The target is a sigma-70 family RNA polymerase sigma factor from Virgibacillus.

Target sequence: MVKSSKEIIHKQNLKKLESHLKNYKIYKSAIRNLQKQLEFLVPELIVKYKNSCFNKNFRLSLEQETTLDNISKEKAIKLCEYLFYYRVIVNSIDEAIEELNEIDYNFVVCRYIENYSIIQTSLELGYSEKYIFNIRKQVLNKLLISLNGLLFLE

Starting minibinder: NDDDDEPISDADWGILMQILVVIEDLPDDATVSEIFEAVREAVRKLEENGGNKALIRRLKRLLRR

A model of the two together, with the target as the first chain:
């Protein structure tokens, strides 16, 4: 029972990690779509905010006024929450794979980012399928360590 | 939960916009630490200024990692 529970959690974490890696491009597309929705919803405030943050002492004034109604503010908050979620996942994956050696990096890109099958990854990288399975096992274990904090994201 | 229906004040909105700037302006070069720090700063400012409690709880949920 206890051993089975620990093994089940490990398998769930591996599946979750693989899912995030496979969805990397979808997450980047979602980020772009959410950014466009935010820019449509709050075009003036985003531009004003960028200029203020960039060129001035960083002080978020409590006196700042907005023309947005409360329904639009709530929608913007939800878009921000989604952007945070996807941005954290994408940037965490970027940071983790850049620490990999060249062989592991090329495997992750080919197998997960570009979504090639194991057979196509073997052909593309010029390795045997047996070697590819060994790379996959080792890489996923490395990424479980480096991306551990993200496995609790939904 | 008695605070869940409170409107988002202009002050709370201003703090949220700070997070939006970080997330939108730093897509390829932002570190995960920078993204989390923006949210932590927003929570800290909301708490110091007695901000919307529901908004604070929502932002704190993002930080649970």
């Amino acid at each position: 029972m206890v051993k089975s529970s620990k093994e089940i959690i490990h398998k769930q974490n591996l599946k979750k990690l693989e899912s995030h890696l496979k969805n990397y491009k979808i997450y980047k597309s979602a980020i772009r779509n959410l950014q466009k929705q935010l820019e449509f919803l709050v075009p003036e405030l985003i531009v004003k905010y960028k200029n203020s943050c960039f060129n001035k002492n960083f002080r978020l004034s409590l006196e700042q006024e907005t023309t947005l109604d409360n329904i639009s503010k709530e929608k913007a908050i939800k878009l921000c929450e989604y952007l945070f979620y996807y941005r954290v996942i994408v940037n965490s994956i970027d940071e983790a794979i850049e620490e990999l050696n060249e062989i592991d990096y090329n495997f992750v890109v080919c197998r997960y980012i570009e979504n090639y099958s194991i057979i196509q990854t073997s052909l593309e990288l010029g390795y045997s399928e047996k070697y590819i399975f060994n790379i996959r096992k080792q890489v996923l274990n490395k990424l479980l360590i480096s991306l551990n904090g993200l496995l609790f994201l939904e | 939960n008695d605070d869940d229906d409170e409107p988002i004040s202009d002050a709370d909105w201003g703090i949220l916009m700070q997070i939006l700037v970080v997330i939108e302006d730093l897509p390829d070069d932002a570190t995960v630490s920078e993204i989390f720090e923006a949210v932590r700063e927003a929570v800290r400012k909301l708490e110091e200024n007695g901000g919307n409690k529901a908004l604070i709880r929502r932002l704190k949920r993002l930080l649970r990692r």

Every structure and outcome here is a computed prediction, with no experiment to confirm it.

## Round 1: Leu20 and Glu24

Binder Leu20 rests against target Leu38 and Cys80, while binder Glu24 touches target Gln35 and the similarly charged Glu39. What do Leu20 to Thr and Glu24 to Ala do to the predicted strength of the complex?

Prediction: They strengthen it greatly, and this variant becomes the incumbent, the design on which further substitutions are made. The pose shifts, Thr20 adds target Leu79, and Ala24 meets target Leu83, with backbone hydrogen bonds to Gln35 and Arg87. Relief of charge repulsion may help, though neither substitution is tested alone.

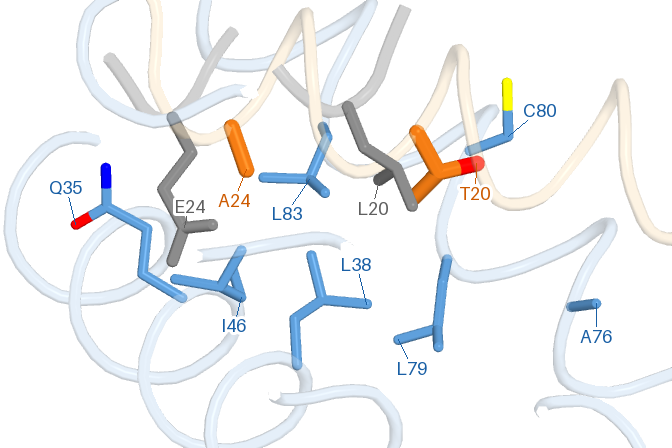
Leu20 to Thr and Glu24 to Ala, old side chains gray and new ones orange, with target Gln35, Leu38, Cys80 and Leu83 in blue. Each close-up shows one of several predicted models, with close polar atoms joined by dashes; the description keeps to bonds found in a majority of the models.

## Round 2: Glu37

Binder Glu37 has no steady contact with the target. Is the Glu37 to Gln variant expected to bind more tightly or more loosely than the incumbent?

Prediction: More loosely. Gln37 finds no steady partner either, so the contacts do not explain the loss.

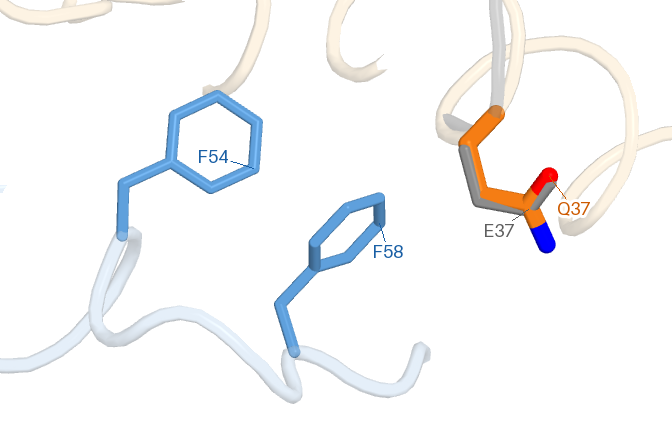
Glu37 to Gln, with target Phe54 and Phe58.

## Round 3: Ala30 and Arg58

Binder Ala30 makes a backbone hydrogen bond to target Asn91. Binder Arg58 lies against target Ile77, near Lys78, and forms a salt bridge with Glu81. Would modelled binding be better or worse after Ala30 to Asp and Arg58 to Lys?

Prediction: Far worse. Asp30 keeps the hydrogen bond, but Lys58 only grazes Ile77 and Glu81. Lysine may be too short to hold the salt bridge, although Asp30 could share the blame.

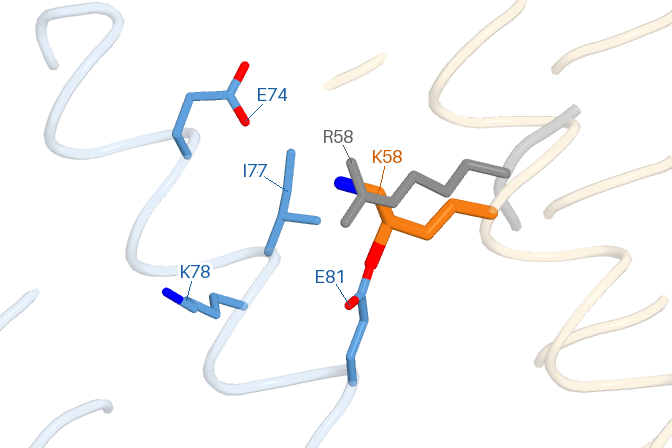
Arg58 to Lys, with target Glu74, Ile77, Lys78 and Glu81.

## Round 4: Ile23 and Arg58

Binder Ile23 nestles among target Leu83, Phe84 and Arg87, and binder Arg58 pairs with target Glu81. Would adopting Ile23 to Tyr and Arg58 to Tyr improve our design?

Prediction: No, a large setback. The variant cannot be placed reliably on the target, so its contacts are unknown. Crowding at position 23 and loss of charge at 58 are both plausible causes.

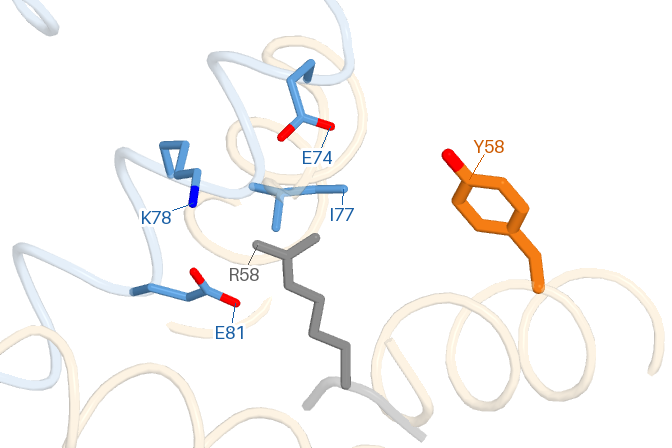
Arg58 to Tyr, laid onto the incumbent's pose, with target Glu74, Ile77 and Glu81.

## Round 5: Trp13 and Asp28

Trp13, in the binder's first helix, touches target Leu68, Lys73 and Ala76. Asp28, in the following loop, brushes target Asn91. What do Trp13 to Phe and Asp28 to Gly do to the computed strength of the complex?

Prediction: They strengthen it, and both carry forward. Phe13 keeps those partners and adds target Thr66 and Ile77, Gly28 has no steady contact, and binder Asp25 gains a salt bridge to target Arg87. The smaller ring may fit better, or glycine may let the loop settle.

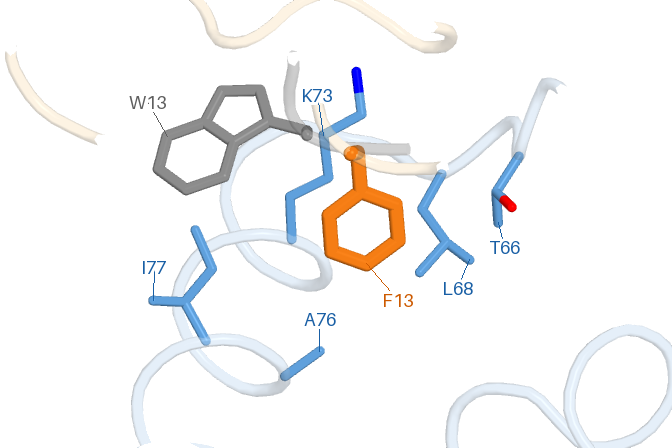
Trp13 to Phe, with target Thr66, Leu68, Lys73, Ala76 and Ile77.

## Round 6: Met17 and Arg58

Binder Met17 contacts target Val42 and Leu45, while binder Arg58 now bridges target Glu74 and Glu81. With Met17 to Trp and Arg58 to Ser, should we expect tighter or looser binding?

Prediction: Much looser. Trp17 adds target Leu38 and Ile46, but Ser58 offers only a hydrogen bond to Glu81. Every replacement of Arg58 so far accompanies a large loss, which suggests its long, charged side chain matters, though it is never changed alone.

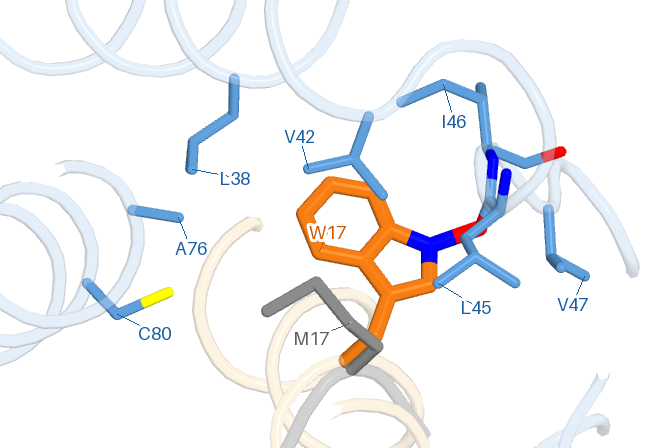
Met17 to Trp, with target Leu38, Val42, Leu45 and Ile46.

## Round 7: Asp25

Binder Asp25 holds a salt bridge with target Arg87. Would predicted binding be better or worse after Asp25 to Glu?

Prediction: Worse. Glu25 keeps the bridge and adds a hydrogen bond to target Asn91, but binder Ala24 loses its backbone bond to Arg87. The extra length may disturb the neighbouring geometry.

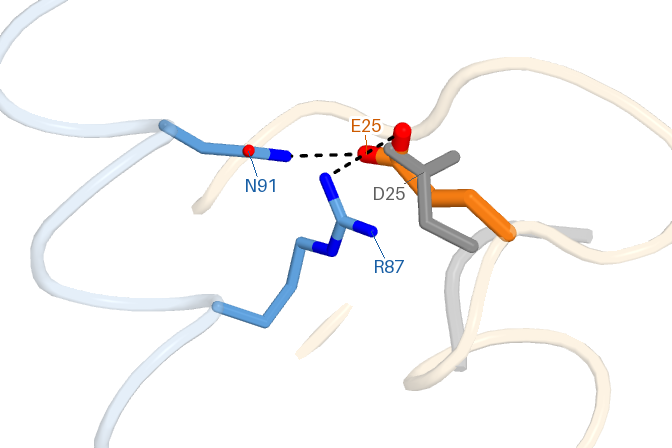
Asp25 to Glu, with target Arg87 and Asn91.

## Round 8: Phe36

Phe36, in the binder's second helix, covers target Phe84 and Val88. Would swapping the incumbent for the Phe36 to Gln variant be an improvement?

Prediction: No, a setback. Gln36 reaches Phe84 but loses Val88. A polar amide probably suits this hydrophobic patch less well than a ring.

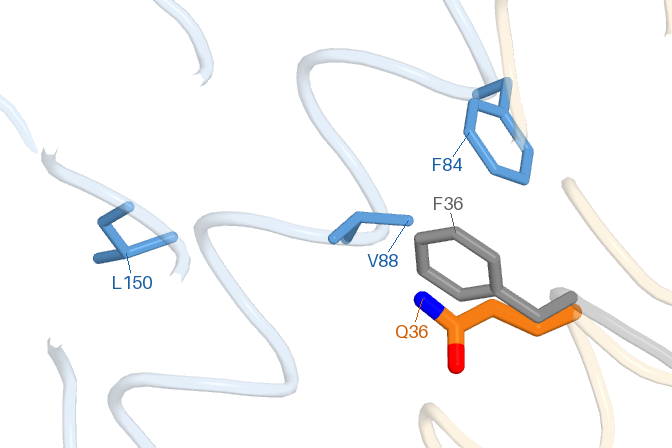
Phe36 to Gln, with target Phe84, Val88 and Leu150.

## Round 9: Ala24

Binder Ala24 makes backbone hydrogen bonds to target Gln35 and Arg87. What does Ala24 to Phe do to the modelled strength of the complex?

Prediction: It weakens it. Phe24 leans on target Leu83, but both hydrogen bonds disappear. The rigid ring may be too bulky to let the backbone stay in place.

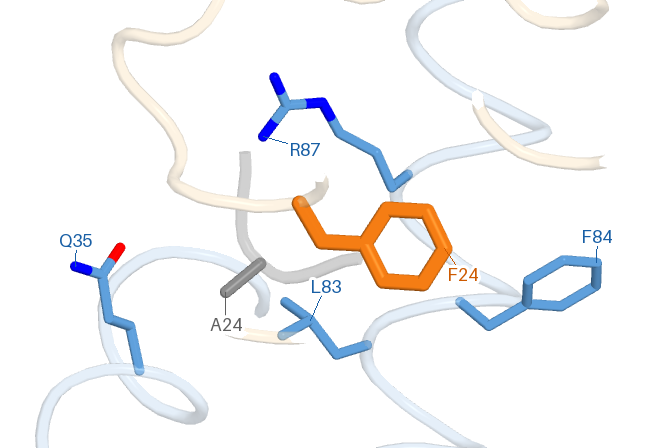
Ala24 to Phe, with target Gln35, Leu83, Phe84 and Arg87.

## Round 10: Pro27 and Val39

Binder Pro27 has no steady partner, and binder Val39 touches target Phe84. Do Pro27 to Val and Val39 to His make predicted binding tighter or looser?

Prediction: Looser. Val27 reaches target Arg87 and His39 still meets Phe84, but binder Ile23 loses target Leu83 and Phe84. Either a more flexible loop or a polar ring on the hydrophobic patch could be responsible.

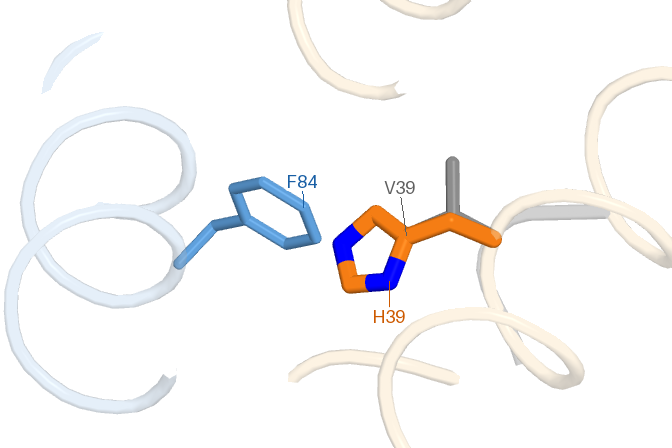
Val39 to His, with target Phe84.

## Round 11: Ala24

Binder Ala24 still has its backbone bonds to target Gln35 and Arg87. Would computed binding be better or worse after Ala24 to Leu?

Prediction: Better, and this is the new incumbent. Leu24 fits against target Gln35 and Leu83 while keeping the backbone bond to Arg87. Leucine seems to fill more space than alanine without phenylalanine's rigid bulk or glutamate's charge.

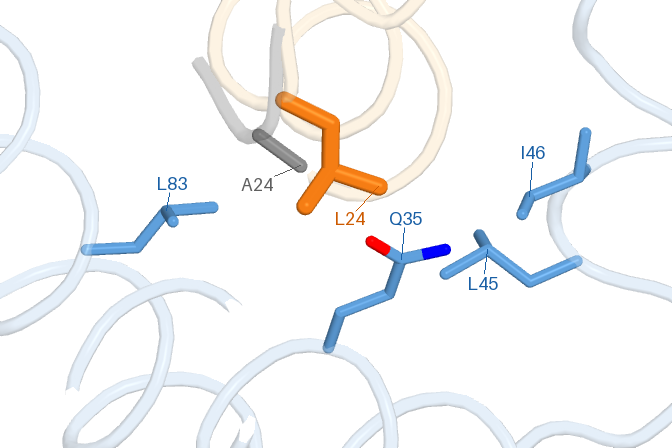
Ala24 to Leu, with target Gln35, Leu45, Ile46 and Leu83.

## Round 12: Arg65

The binder's terminal Arg65 skims target Gly149, Phe152 and Leu153. Would Arg65 to Tyr improve our design?

Prediction: No, it is a lateral change, and the incumbent stays. Tyr65 settles against target Phe84 and Leu153, but contacts at a potentially mobile chain end may be worth little.

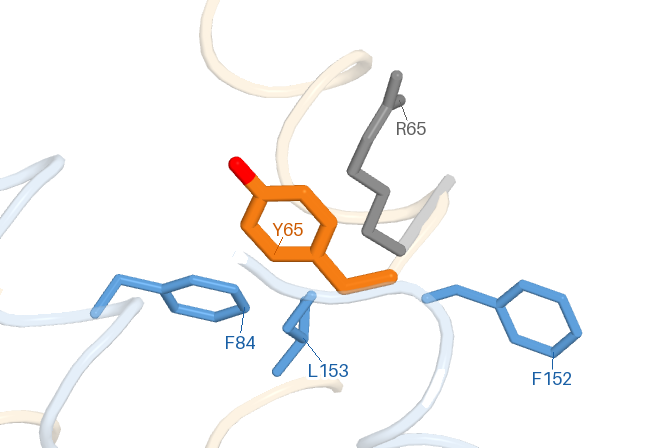
Arg65 to Tyr, with target Phe84, Phe152 and Leu153.

## Round 13: Ile8 and Val39

Binder Ile8 touches target Ile77 and makes a backbone hydrogen bond to Lys73, while binder Val39 meets target Phe84. What do Ile8 to Val and Val39 to Leu do to the expected strength of the complex?

Prediction: They weaken it. Both positions keep their partners, and contacts elsewhere are both gained and lost, leaving no clear explanation.

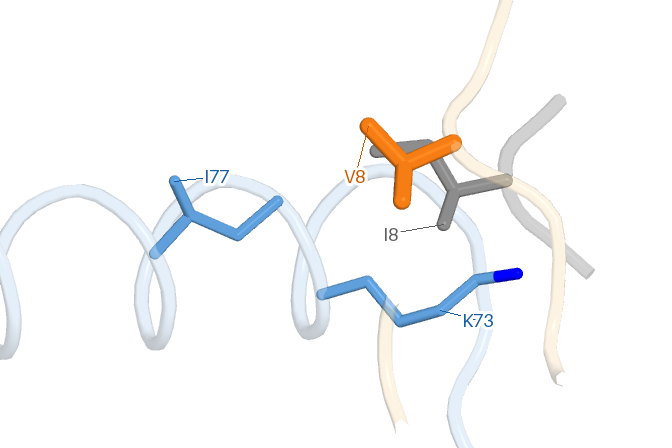
Ile8 to Val, with target Lys73 and Ile77.

## Round 14: Asp10 and Ala11

Binder Asp10 hydrogen bonds to target Thr66 and Thr67 and forms a salt bridge with Lys73. Binder Ala11 touches target Leu62 and Glu65. Is a variant with Asp10 to Glu and Ala11 to Leu predicted to bind more tightly or more loosely?

Prediction: More loosely. Glu10 retains only the salt bridge, and Leu11 only Leu62. The shorter aspartate probably fits this target loop better, though leucine's bulk may also interfere.

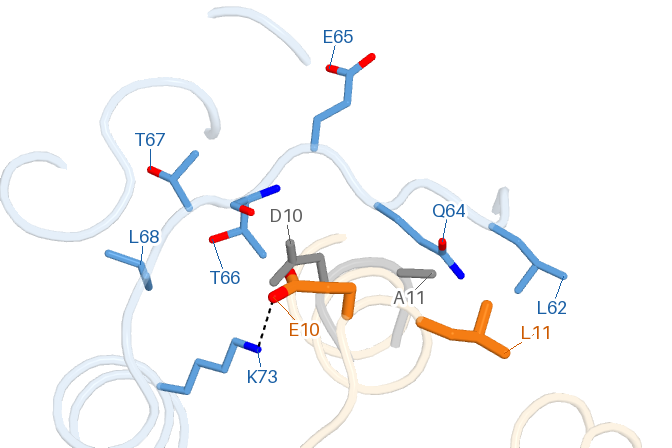
Asp10 to Glu and Ala11 to Leu, with target Leu62, Glu65, Thr66, Thr67 and Lys73.

## Round 15: Leu26 and Val32

Binder Leu26 contacts target Ile46, and binder Val32 sits against target Asn91, Ser92 and Glu95. Would modelled binding be better or worse after Leu26 to Tyr and Val32 to Leu?

Prediction: Worse. Tyr26 leaves Ile46 and hydrogen bonds to target Gln35 and Glu39, while Leu32 shifts toward target Val88. The new contacts may not repay the packing they displace.

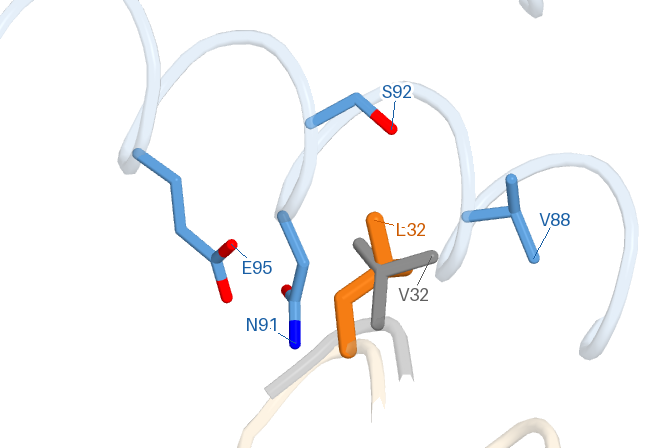
Val32 to Leu, with target Val88, Asn91, Ser92 and Glu95.

## Round 16: Val21 and Asn49

Binder Val21 lies against target Leu45 and Tyr49, and binder Asn49 against target Leu62. Would Val21 to Ala and Asn49 to Asp improve on the incumbent?

Prediction: No, a setback. Neither new residue holds a steady contact. Alanine is probably too short, and a charge may be unwelcome beside leucine, but the effects cannot be separated.

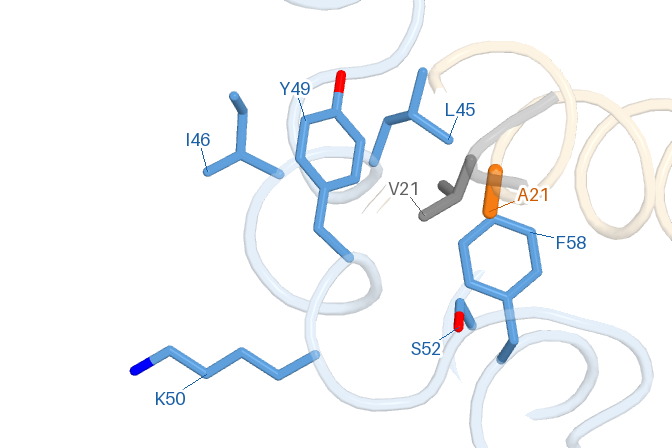
Val21 to Ala, with target Leu45, Ile46 and Tyr49.

## Round 17: Val32

Binder Val32 remains against target Asn91, Ser92 and Glu95. What does Val32 to Leu alone do to the predicted strength of the complex?

Prediction: It weakens it. Leu32 keeps Ser92 and a backbone bond to Glu95, but its packing moves from Asn91 and Glu95 to target Val88. The site seems sized for valine, so this substitution may also explain the loss in round 15.

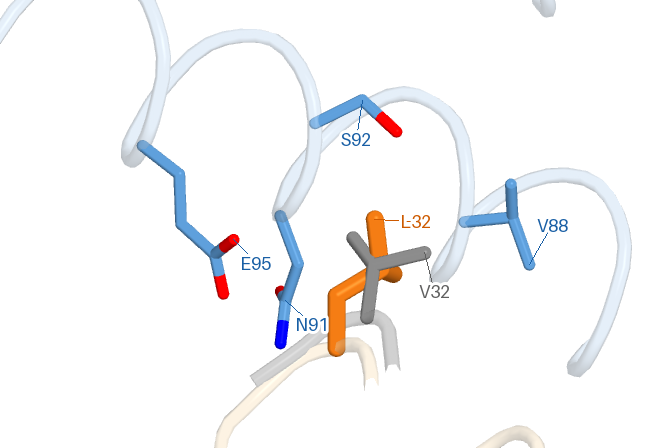
Val32 to Leu, with target Val88, Asn91, Ser92 and Glu95.

## Round 18: Asp12

Binder Asp12 makes only glancing contact with target Leu62. Should we expect Asp12 to Glu to tighten or loosen binding?

Prediction: Neither; computed binding is about the same, and the incumbent stays. Glu12 is just as peripheral, which probably explains the tolerance.

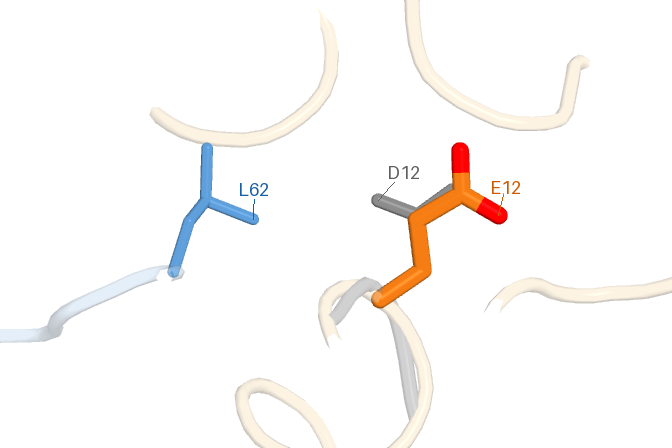
Asp12 to Glu, with target Leu62.

## What the target wants

The best design is the incumbent from round 11, predicted to bind far better than the start. It carries Trp13 to Phe, Leu20 to Thr, Glu24 to Leu (by way of Ala) and Asp28 to Gly.

Final sequence: NDDDDEPISDADFGILMQITVVILDLPGDATVSEIFEAVREAVRKLEENGGNKALIRRLKRLLRR

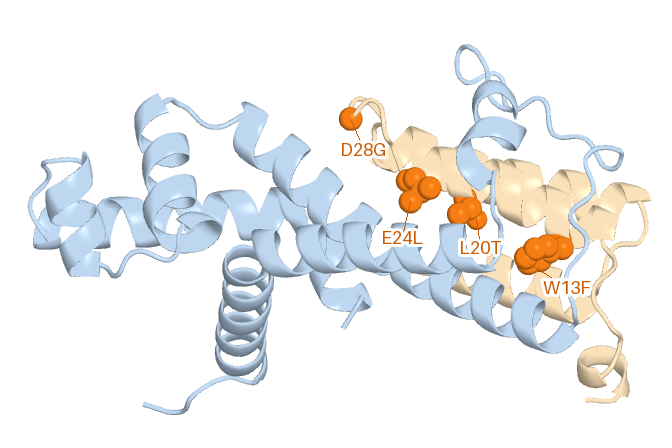
The final complex, target pale blue and binder pale orange, with side chains that differ from the start as orange spheres.

The predictions favor hydrophobic side chains of well-matched size against the target's helices. Single substitutions give the clearest evidence: leucine at binder position 24 against target Gln35 and Leu83, valine at 32 beside target Asn91 and Glu95, and phenylalanine at 36 over target Phe84 and Val88. Paired substitutions suggest, less firmly, keeping binder Phe13, Met17, Val21, Ile23 and Val39, along with Thr20 and Gly28.

Around this core, they favor short acidic side chains at binder positions 10 and 25, facing target Lys73 and Arg87 respectively, and arginine at 58 to reach target Glu74 and Glu81. Of these, only position 25 is tested alone.

They argue against an aromatic ring, and probably an acid, at binder position 24, a polar residue at 36, and extra length at 25 or 32. Peripheral positions 12 and 65 tolerate the substitutions tried but gain nothing from them.